Student: How does a binder grip a site where greasy side chains lie among acidic ones, next to a glycine-rich loop that offers much exposed backbone? That is the problem posed by this patch of recombination protein RecR.

The target sequence is: MRDLLDVKRDPATLCVVEAPVDVMAIEQSASFRGHYYVLMGHLSPIDGIGPEQLGLDALCERFDAGEINEVILATNPTVEGEATAYYISERARSAEITVSRIAHGVPLGGELEYTDANTLAHALSGRTVMRE

The starting minibinder, 66 residues long, is: QSYSRYEKIEEYFSRGIDYTEFKLELVRKKSDDDDDDDDGEDEERRLRNMYDMYKAMYKEVKRALQ

Backbone model:
């Protein structure tokens, strides 16, 4: 039996997702106890969505403040999600933050919302540090 | 780590460069033809920022692939 208490969440571990429904998907797995950052999208040249539209300047200020030790990039396993994760990883690494990308097991082209909790838990558990 | 993933995002950033460059040209042409530019300067600035971001990311991914 587990109690979920606010004081037990680790503010130094940040999980970055594309949409609020992805938070619910990860919470269903009961595998993650850090904080979330919700992008509300991904980089898209066609849609005119750049880093400012995703709030990444504010996120990078948090990186520079030195209170985050790990960033888990849980954007969707699409080319858009991978490109967005790469951008964030470069900014986080310049602040000496450990950066991880969620592991395989989420279907290609899939969204976290439609991934069952067991699959998602395995993907988070198998996350890998992104290389420079 | 798979170079295939890095190659795909390299291509994605390269397309981002091309697309923002094309959109910049359209915005600049519209500004030349029409005195109604109050939103065009903001759009041009935004597109330039995106262009610069995609160029920087492209260079970084290319370096990582070397």
């Amino acid at each position: 039996m587990r109690d979920l208490l606010d004081v037990k969440r680790d503010p130094a571990t940040l999980c970055v997702v594309e949409a609020p429904v992805d938070v619910m998907a990860i919470e269903q797995s009961a595998s993650f106890r850090g904080h979330y950052y919700v992008l509300m999208g991904h980089l898209s040249p066609i849609d005119g969505i750049g880093p400012e539209q995703l709030g990444l300047d504010a996120l990078c200020e948090r990186f520079d403040a030195g209170e985050i030790n790990e960033v888990i990039l849980a954007t969707n396993p699409t080319v858009e999600g991978e490109a967005t994760a790469y951008y964030i990883s470069e900014r986080a690494r310049s602040a000496e933050i450990t950066v991880s990308r969620i592991a395989h097991g989420v279907p290609l082209g899939g969204e976290l919302e439609y991934t069952d909790a067991n699959t998602l838990a395995h993907a988070l558990s198998g996350r890998t540090v992104m290389r420079e | 780590q798979s170079y295939s993933r890095y190659e795909k995002i390299e291509e994605y950033f390269s397309r981002g460069i091309d697309y923002t460059e094309f959109k910049l040209e359209l915005v600049r042409k519209k500004s030349d033809d029409d005195d109604d530019d109050d939103d065009g300067e903001d759009e041009e600035r935004r597109l330039r920022n995106m262009y610069d971001m995609y160029k920087a990311m492209y260079k970084e991914v290319k370096r990582a692939l070397q």

Tutor: In general, it has to cover nonpolar surface without stripping water from polar groups that then find no partner. All the structures and outcomes we discuss are computed predictions, untested by experiment.

Student: Suppose the starting binder acquires V61→Q. Which way is binding predicted to move?

Tutor: Downward, most likely. The mutation replaces a branched hydrocarbon in helix 2 with a polar amide. Neither version can be placed reliably on RecR, so contacts cannot explain the decline.

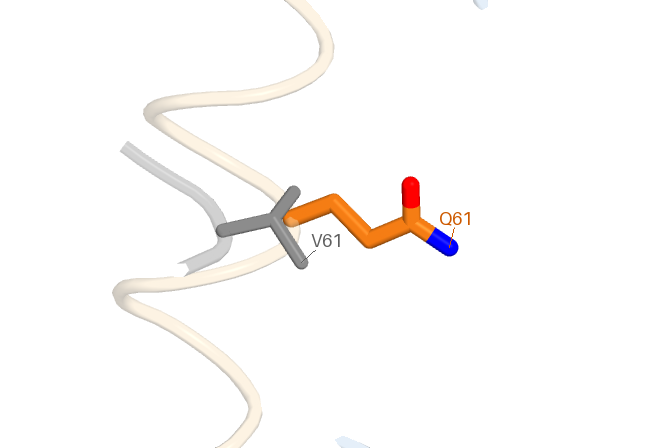
V61→Q, with the old binder laid onto the new pose, the old side chain gray and the new one orange; target residues, otherwise blue, are too distant to appear. Here and below, any dashes link polar atoms that lie close in one sampled model; the text counts only contacts that most of the models share.

Student: Is the combination I9→W, M50→Y and M53→F deleterious to binding?

Tutor: Yes, it is predicted to be deleterious relative to the start. It adds aromatic bulk to both helices, yet still yields no dependable binding arrangement to interpret.

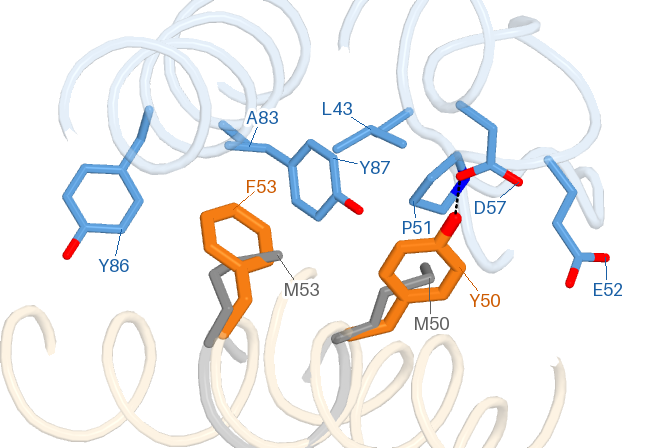
M50→Y and M53→F, with the old binder laid onto the new pose, near target L43, P51, Y86 and Y87.

Student: Are R46→N, Y54→L and M57→R expected to increase affinity?

Tutor: No, a decrease is expected. All three lie in helix 2, and the binder's placement remains uncertain, so the cause is unclear. The start is still the best design so far.

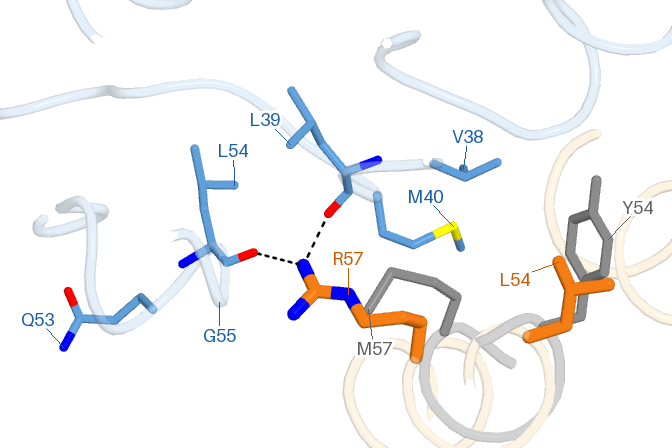
M57→R and Y54→L, with the old binder laid onto the new pose, near target V38, L39, M40 and Q53.

Student: Do Y19→I, R46→Q and M50→V give better affinity than the start has?

Tutor: No, predicted affinity is about equal. Smaller side chains at these positions in both helices leave the binding mode unresolved, and the candidate is set aside.

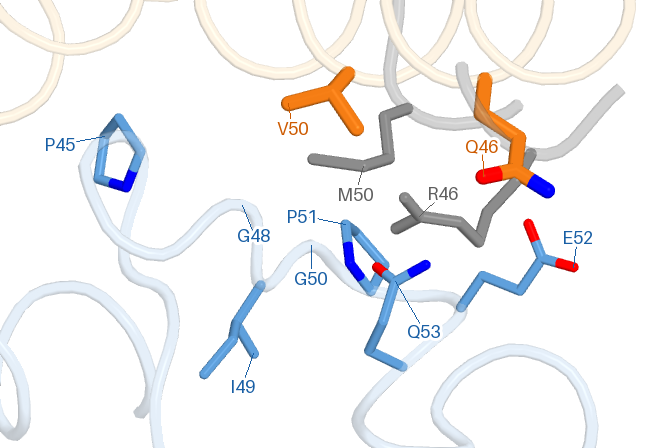
M50→V and R46→Q beside target P45 and the stretch from G48 to Q53.

Student: My colleague thinks the Y12→F variant binds more poorly than the start. Is that true?

Tutor: No, it is predicted to bind far more strongly, and it becomes the best design so far. A well-defined complex now appears, with F12 in helix 1 nestled against target L43, P45, V79, E80 and A83. Only a hydroxyl is removed. Plausibly, burying that polar group in this largely nonpolar pocket is costly, whereas the bare ring fits without that penalty.

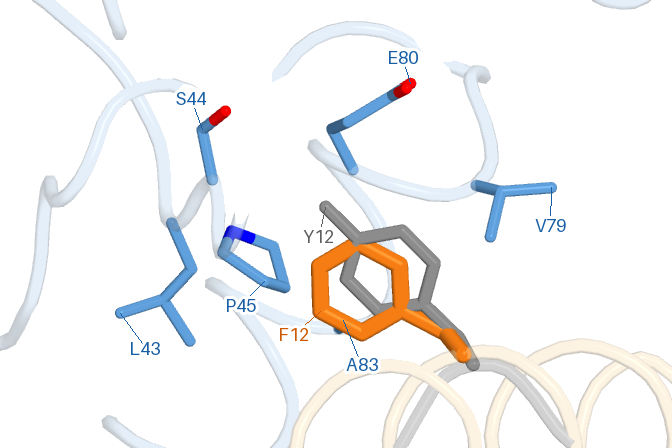
Y12→F among target L43, S44, P45, V79, E80 and A83.

Student: With F12 in place, how would you characterise the impact of R5→Y, R46→Q and Y58→A on the bound state?

Tutor: Its modelled stability is essentially unaltered, so they are not kept. Binder R5 only grazes target E82 and M130, while Y5 rests against E82. Binder R46 hydrogen-bonds to the target's G48 backbone, while Q46 merely brushes E52 and Q53. Gain and loss may cancel. Position 58 makes no lasting contact either way.

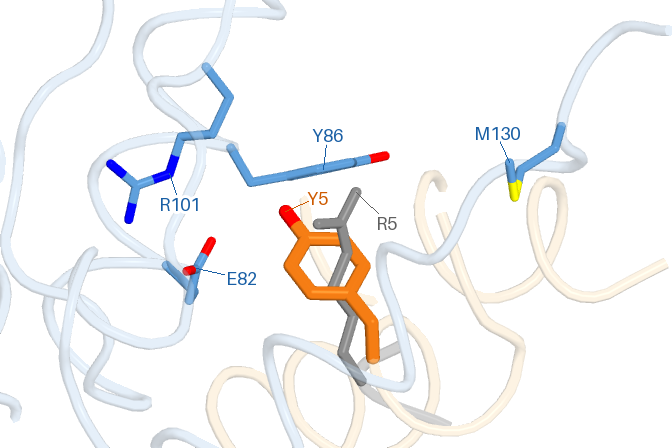
R5→Y with target E82, Y86, R101 and M130.

Student: If the best design so far acquires Y19→I, D38→P and R46→Q, where does predicted binding go?

Tutor: Upward, most likely, and all three are carried forward. Binder I19 covers target P45 and I46, as the tyrosine does. Binder position 46 trades its hydrogen bond to the G48 backbone for one to target Q53, and position 38 stays off the interface. Binder K23 also gains hydrogen bonds to the backbone of target P45 and I46. Perhaps the smaller isoleucine lets that lysine approach, but no single mutation can take the credit.

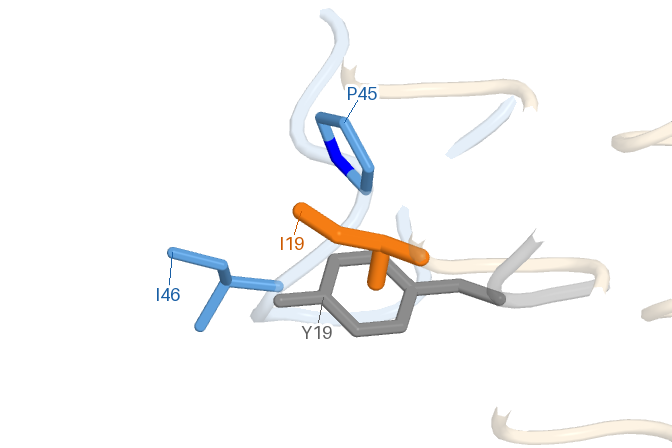
Y19→I beside target P45 and I46.

Student: Is it deleterious to add R5→Y, M53→F and M57→Q?

Tutor: Yes, predicted binding weakens. Y5 keeps the arginine's contact with target E82 and adds a hydrogen bond. F53 reaches target L43 as well as the methionine's partners, P51 and Y87, and binder Y54 gains a hydrogen bond to the target's I49 backbone. However, M57 lies across target Y86 and Y87, whereas Q57 retains only Y87. Losing that nonpolar cover may contribute.

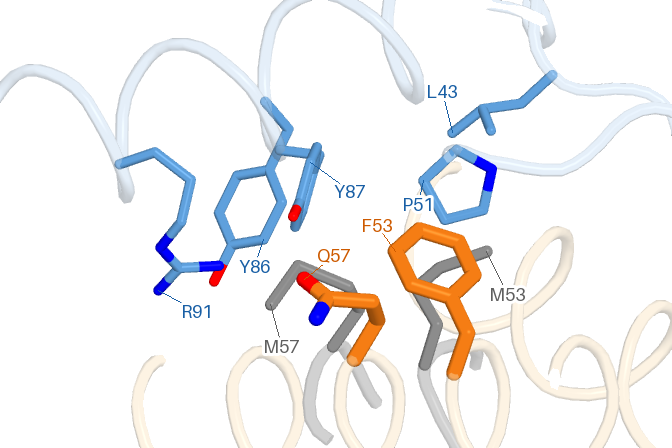
M53→F and M57→Q with target L43, P51, Y86, Y87 and R91.

Student: Should we expect higher affinity from S2→L, R5→Y and D35→P?

Tutor: No, a decrease is expected. Binder S2 skims target S125, while L2 leans on A121. Y5 extends beyond target E82 to N118 and H122, and loop position 35 makes no steady contact before or after. The added contacts do not explain the decline, though removing a positive charge beside E82 might.

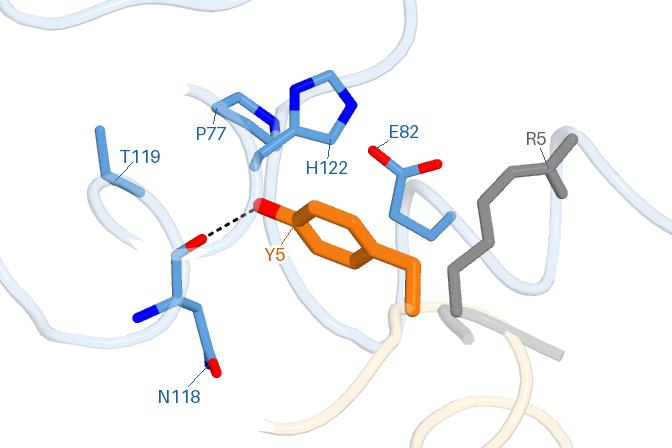
R5→Y with target P77, E82, N118, T119 and H122.

Student: Does M53→F alone give better affinity than the best design so far has?

Tutor: No, predicted affinity is poorer. Again the ring keeps target P51 and Y87 and adds L43, and binder Y54 bonds to the I49 backbone. More contact need not mean a better fit. My inference is that flexible methionine adapts to this space more comfortably than a rigid ring does.

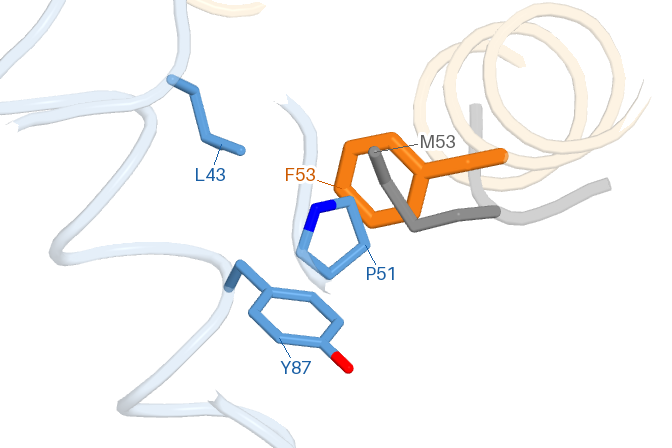
M53→F with target L43, P51 and Y87.

Student: My colleague suspects that R15→E weakens binding. What is your opinion?

Tutor: Predicted binding is comparable, and R15 stays. Neither side chain at this helix 1 position engages RecR consistently, which probably explains why even a charge reversal is tolerated.

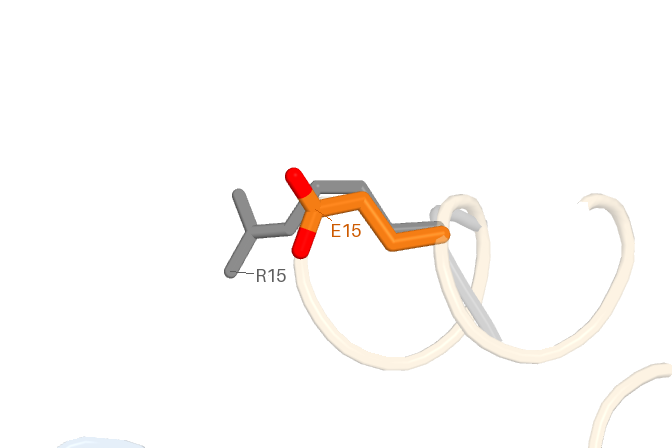
R15→E, with no target residue near enough to be drawn.

Student: What do I19→T, M50→F and V61→L do to the bound state?

Tutor: It is predicted to be greatly destabilised. Beforehand, binder I19 covers target P45 and I46, M50 lies along G48 and G50, and V61 meets Y86. Afterwards, the binder has no reliable placement at all. Threonine is more polar than isoleucine, and the other replacements add bulk, so any of them could disturb the fit.

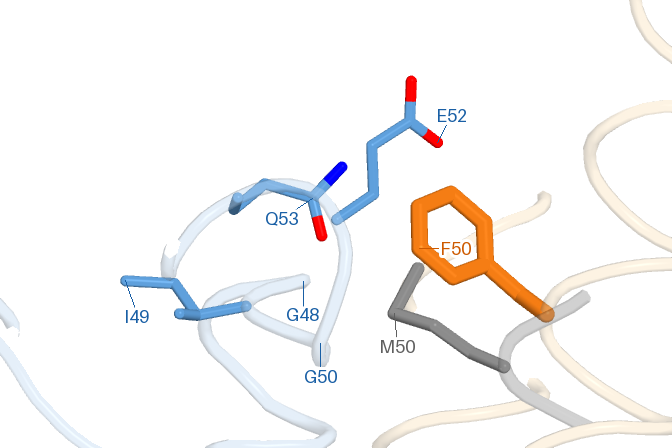
M50→F, with the variant laid onto the earlier design's pose, near target G48, I49, G50, E52 and Q53.

Student: Imagine instead M53→F, M57→Q and A64→K. Which way would binding move?

Tutor: Probably nowhere; the prediction stays flat, and the candidate is not kept. F53 again adds target L43, Q57 loses Y86, and binder Y54 gains its backbone bond, while binder M50 loses target G50. Where A64 hardly reaches target Y86, K64 lies against it and forms a salt bridge with E90. That pairing may offset losses from the other mutations, but it is not examined alone.

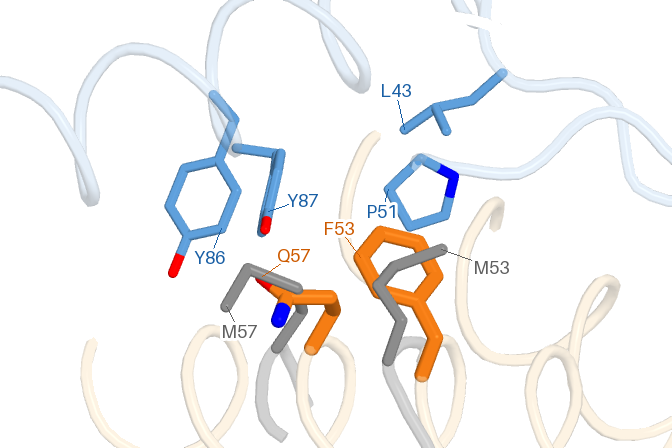
M53→F and M57→Q with target L43, P51, Y86 and Y87.

Student: Are Q1→S, M50→V and V61→L deleterious together?

Tutor: Yes, severely so in the prediction. Position 1 stays free of the target. V50 loses the methionine's contacts with target G48 and G50, presumably because it is too short to reach the loop. L61 still touches target Y86, but binder I9 loses its contact with that ring, suggesting a shift in the packing nearby.

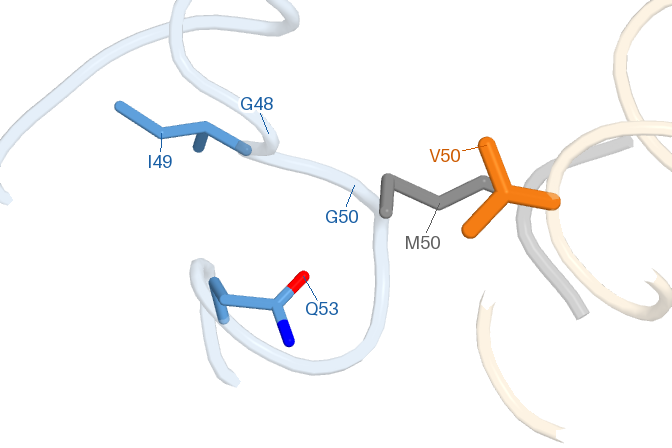
M50→V with target G48, I49, G50 and Q53.

Student: Are S2→L, G40→L and D52→A expected to raise affinity?

Tutor: Yes, an increase is expected, and this becomes the best design so far. The contacts do not explain it: position 2 loses its faint touch on target S125, and none of the new side chains holds on to RecR. Leucine and alanine generally suit helices better than glycine and aspartate do, so a steadier helix 2 is one possibility.

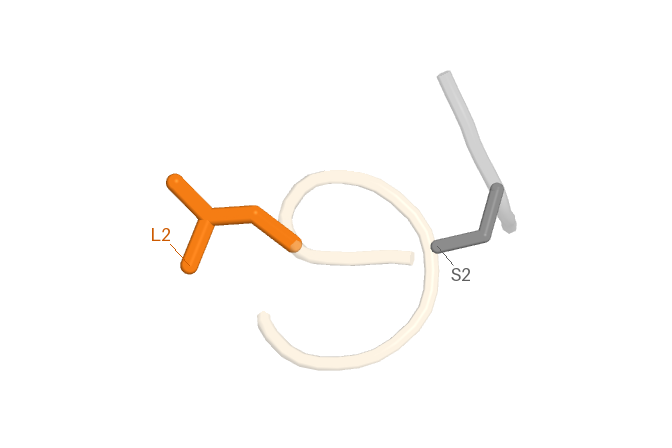
S2→L, with the old binder laid onto the new pose and no target residue close enough to appear.

Student: Do R5→Y, M53→F and V61→I give better affinity than that design has?

Tutor: No, predicted affinity is far poorer. Binder R5 now has a salt bridge with target E82, which Y5 replaces with a hydrogen bond while staying in contact. F53 again adds target L43, alongside the backbone bond from binder Y54, and I61 meets target Y86 as valine does. Lost charge pairing and extra bulk may both matter.

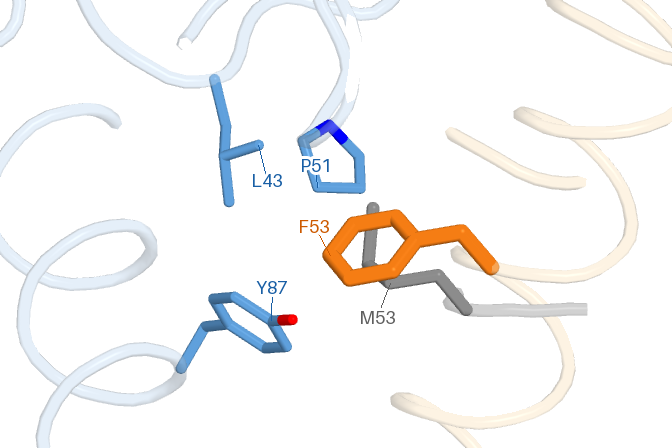
M53→F beside target L43, P51 and Y87.

Student: Which design comes out best overall?

Tutor: The one carrying S2→L, Y12→F, Y19→I, D38→P, G40→L, R46→Q and D52→A. It has a confidently modelled interface and is predicted to bind far better than the start.

Its sequence is: QLYSRYEKIEEFFSRGIDITEFKLELVRKKSDDDDDDPDLEDEERQLRNMYAMYKAMYKEVKRALQ

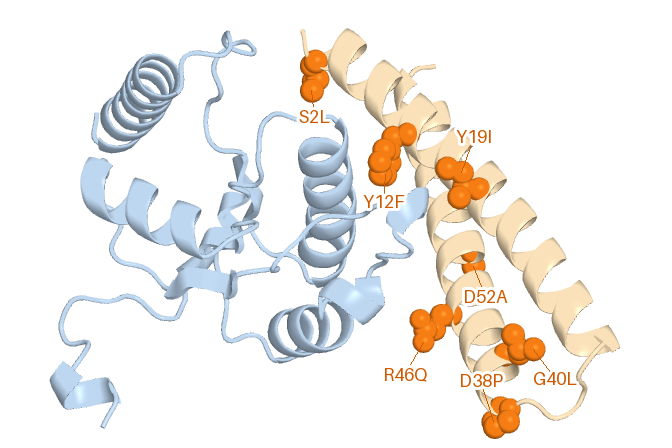
The whole final complex, with the target pale blue, the binder pale orange and side chains that differ from the start as orange spheres.

Student: So what does this target want from a binder?

Tutor: Above all, the predictions favor phenylalanine over tyrosine at binder position 12, in the pocket around target L43, P45, V79 and A83. Nearby, binder Y6, I9 and F13 together cover target E82, A83 and Y86, while I19 covers P45 and I46. In helix 2, they favor flexible methionines at 50, 53 and 57 against the glycine-rich loop, P51 and the target's tyrosines, with binder Y54 on P45 and compact V61 on Y86.

Polar partners complete the modelled interface. Binder R5 and R45 pair with target E82 and E52, K23 bonds to backbone, and Q46 bonds to Q53. Binder E60 remains near target E90, a possible repulsion.

The predictions argue against phenylalanine at 53. Less certainly, since the evidence comes mostly from combined mutations, they also disfavor replacing M50 or V61 and giving up the positive charge at position 5.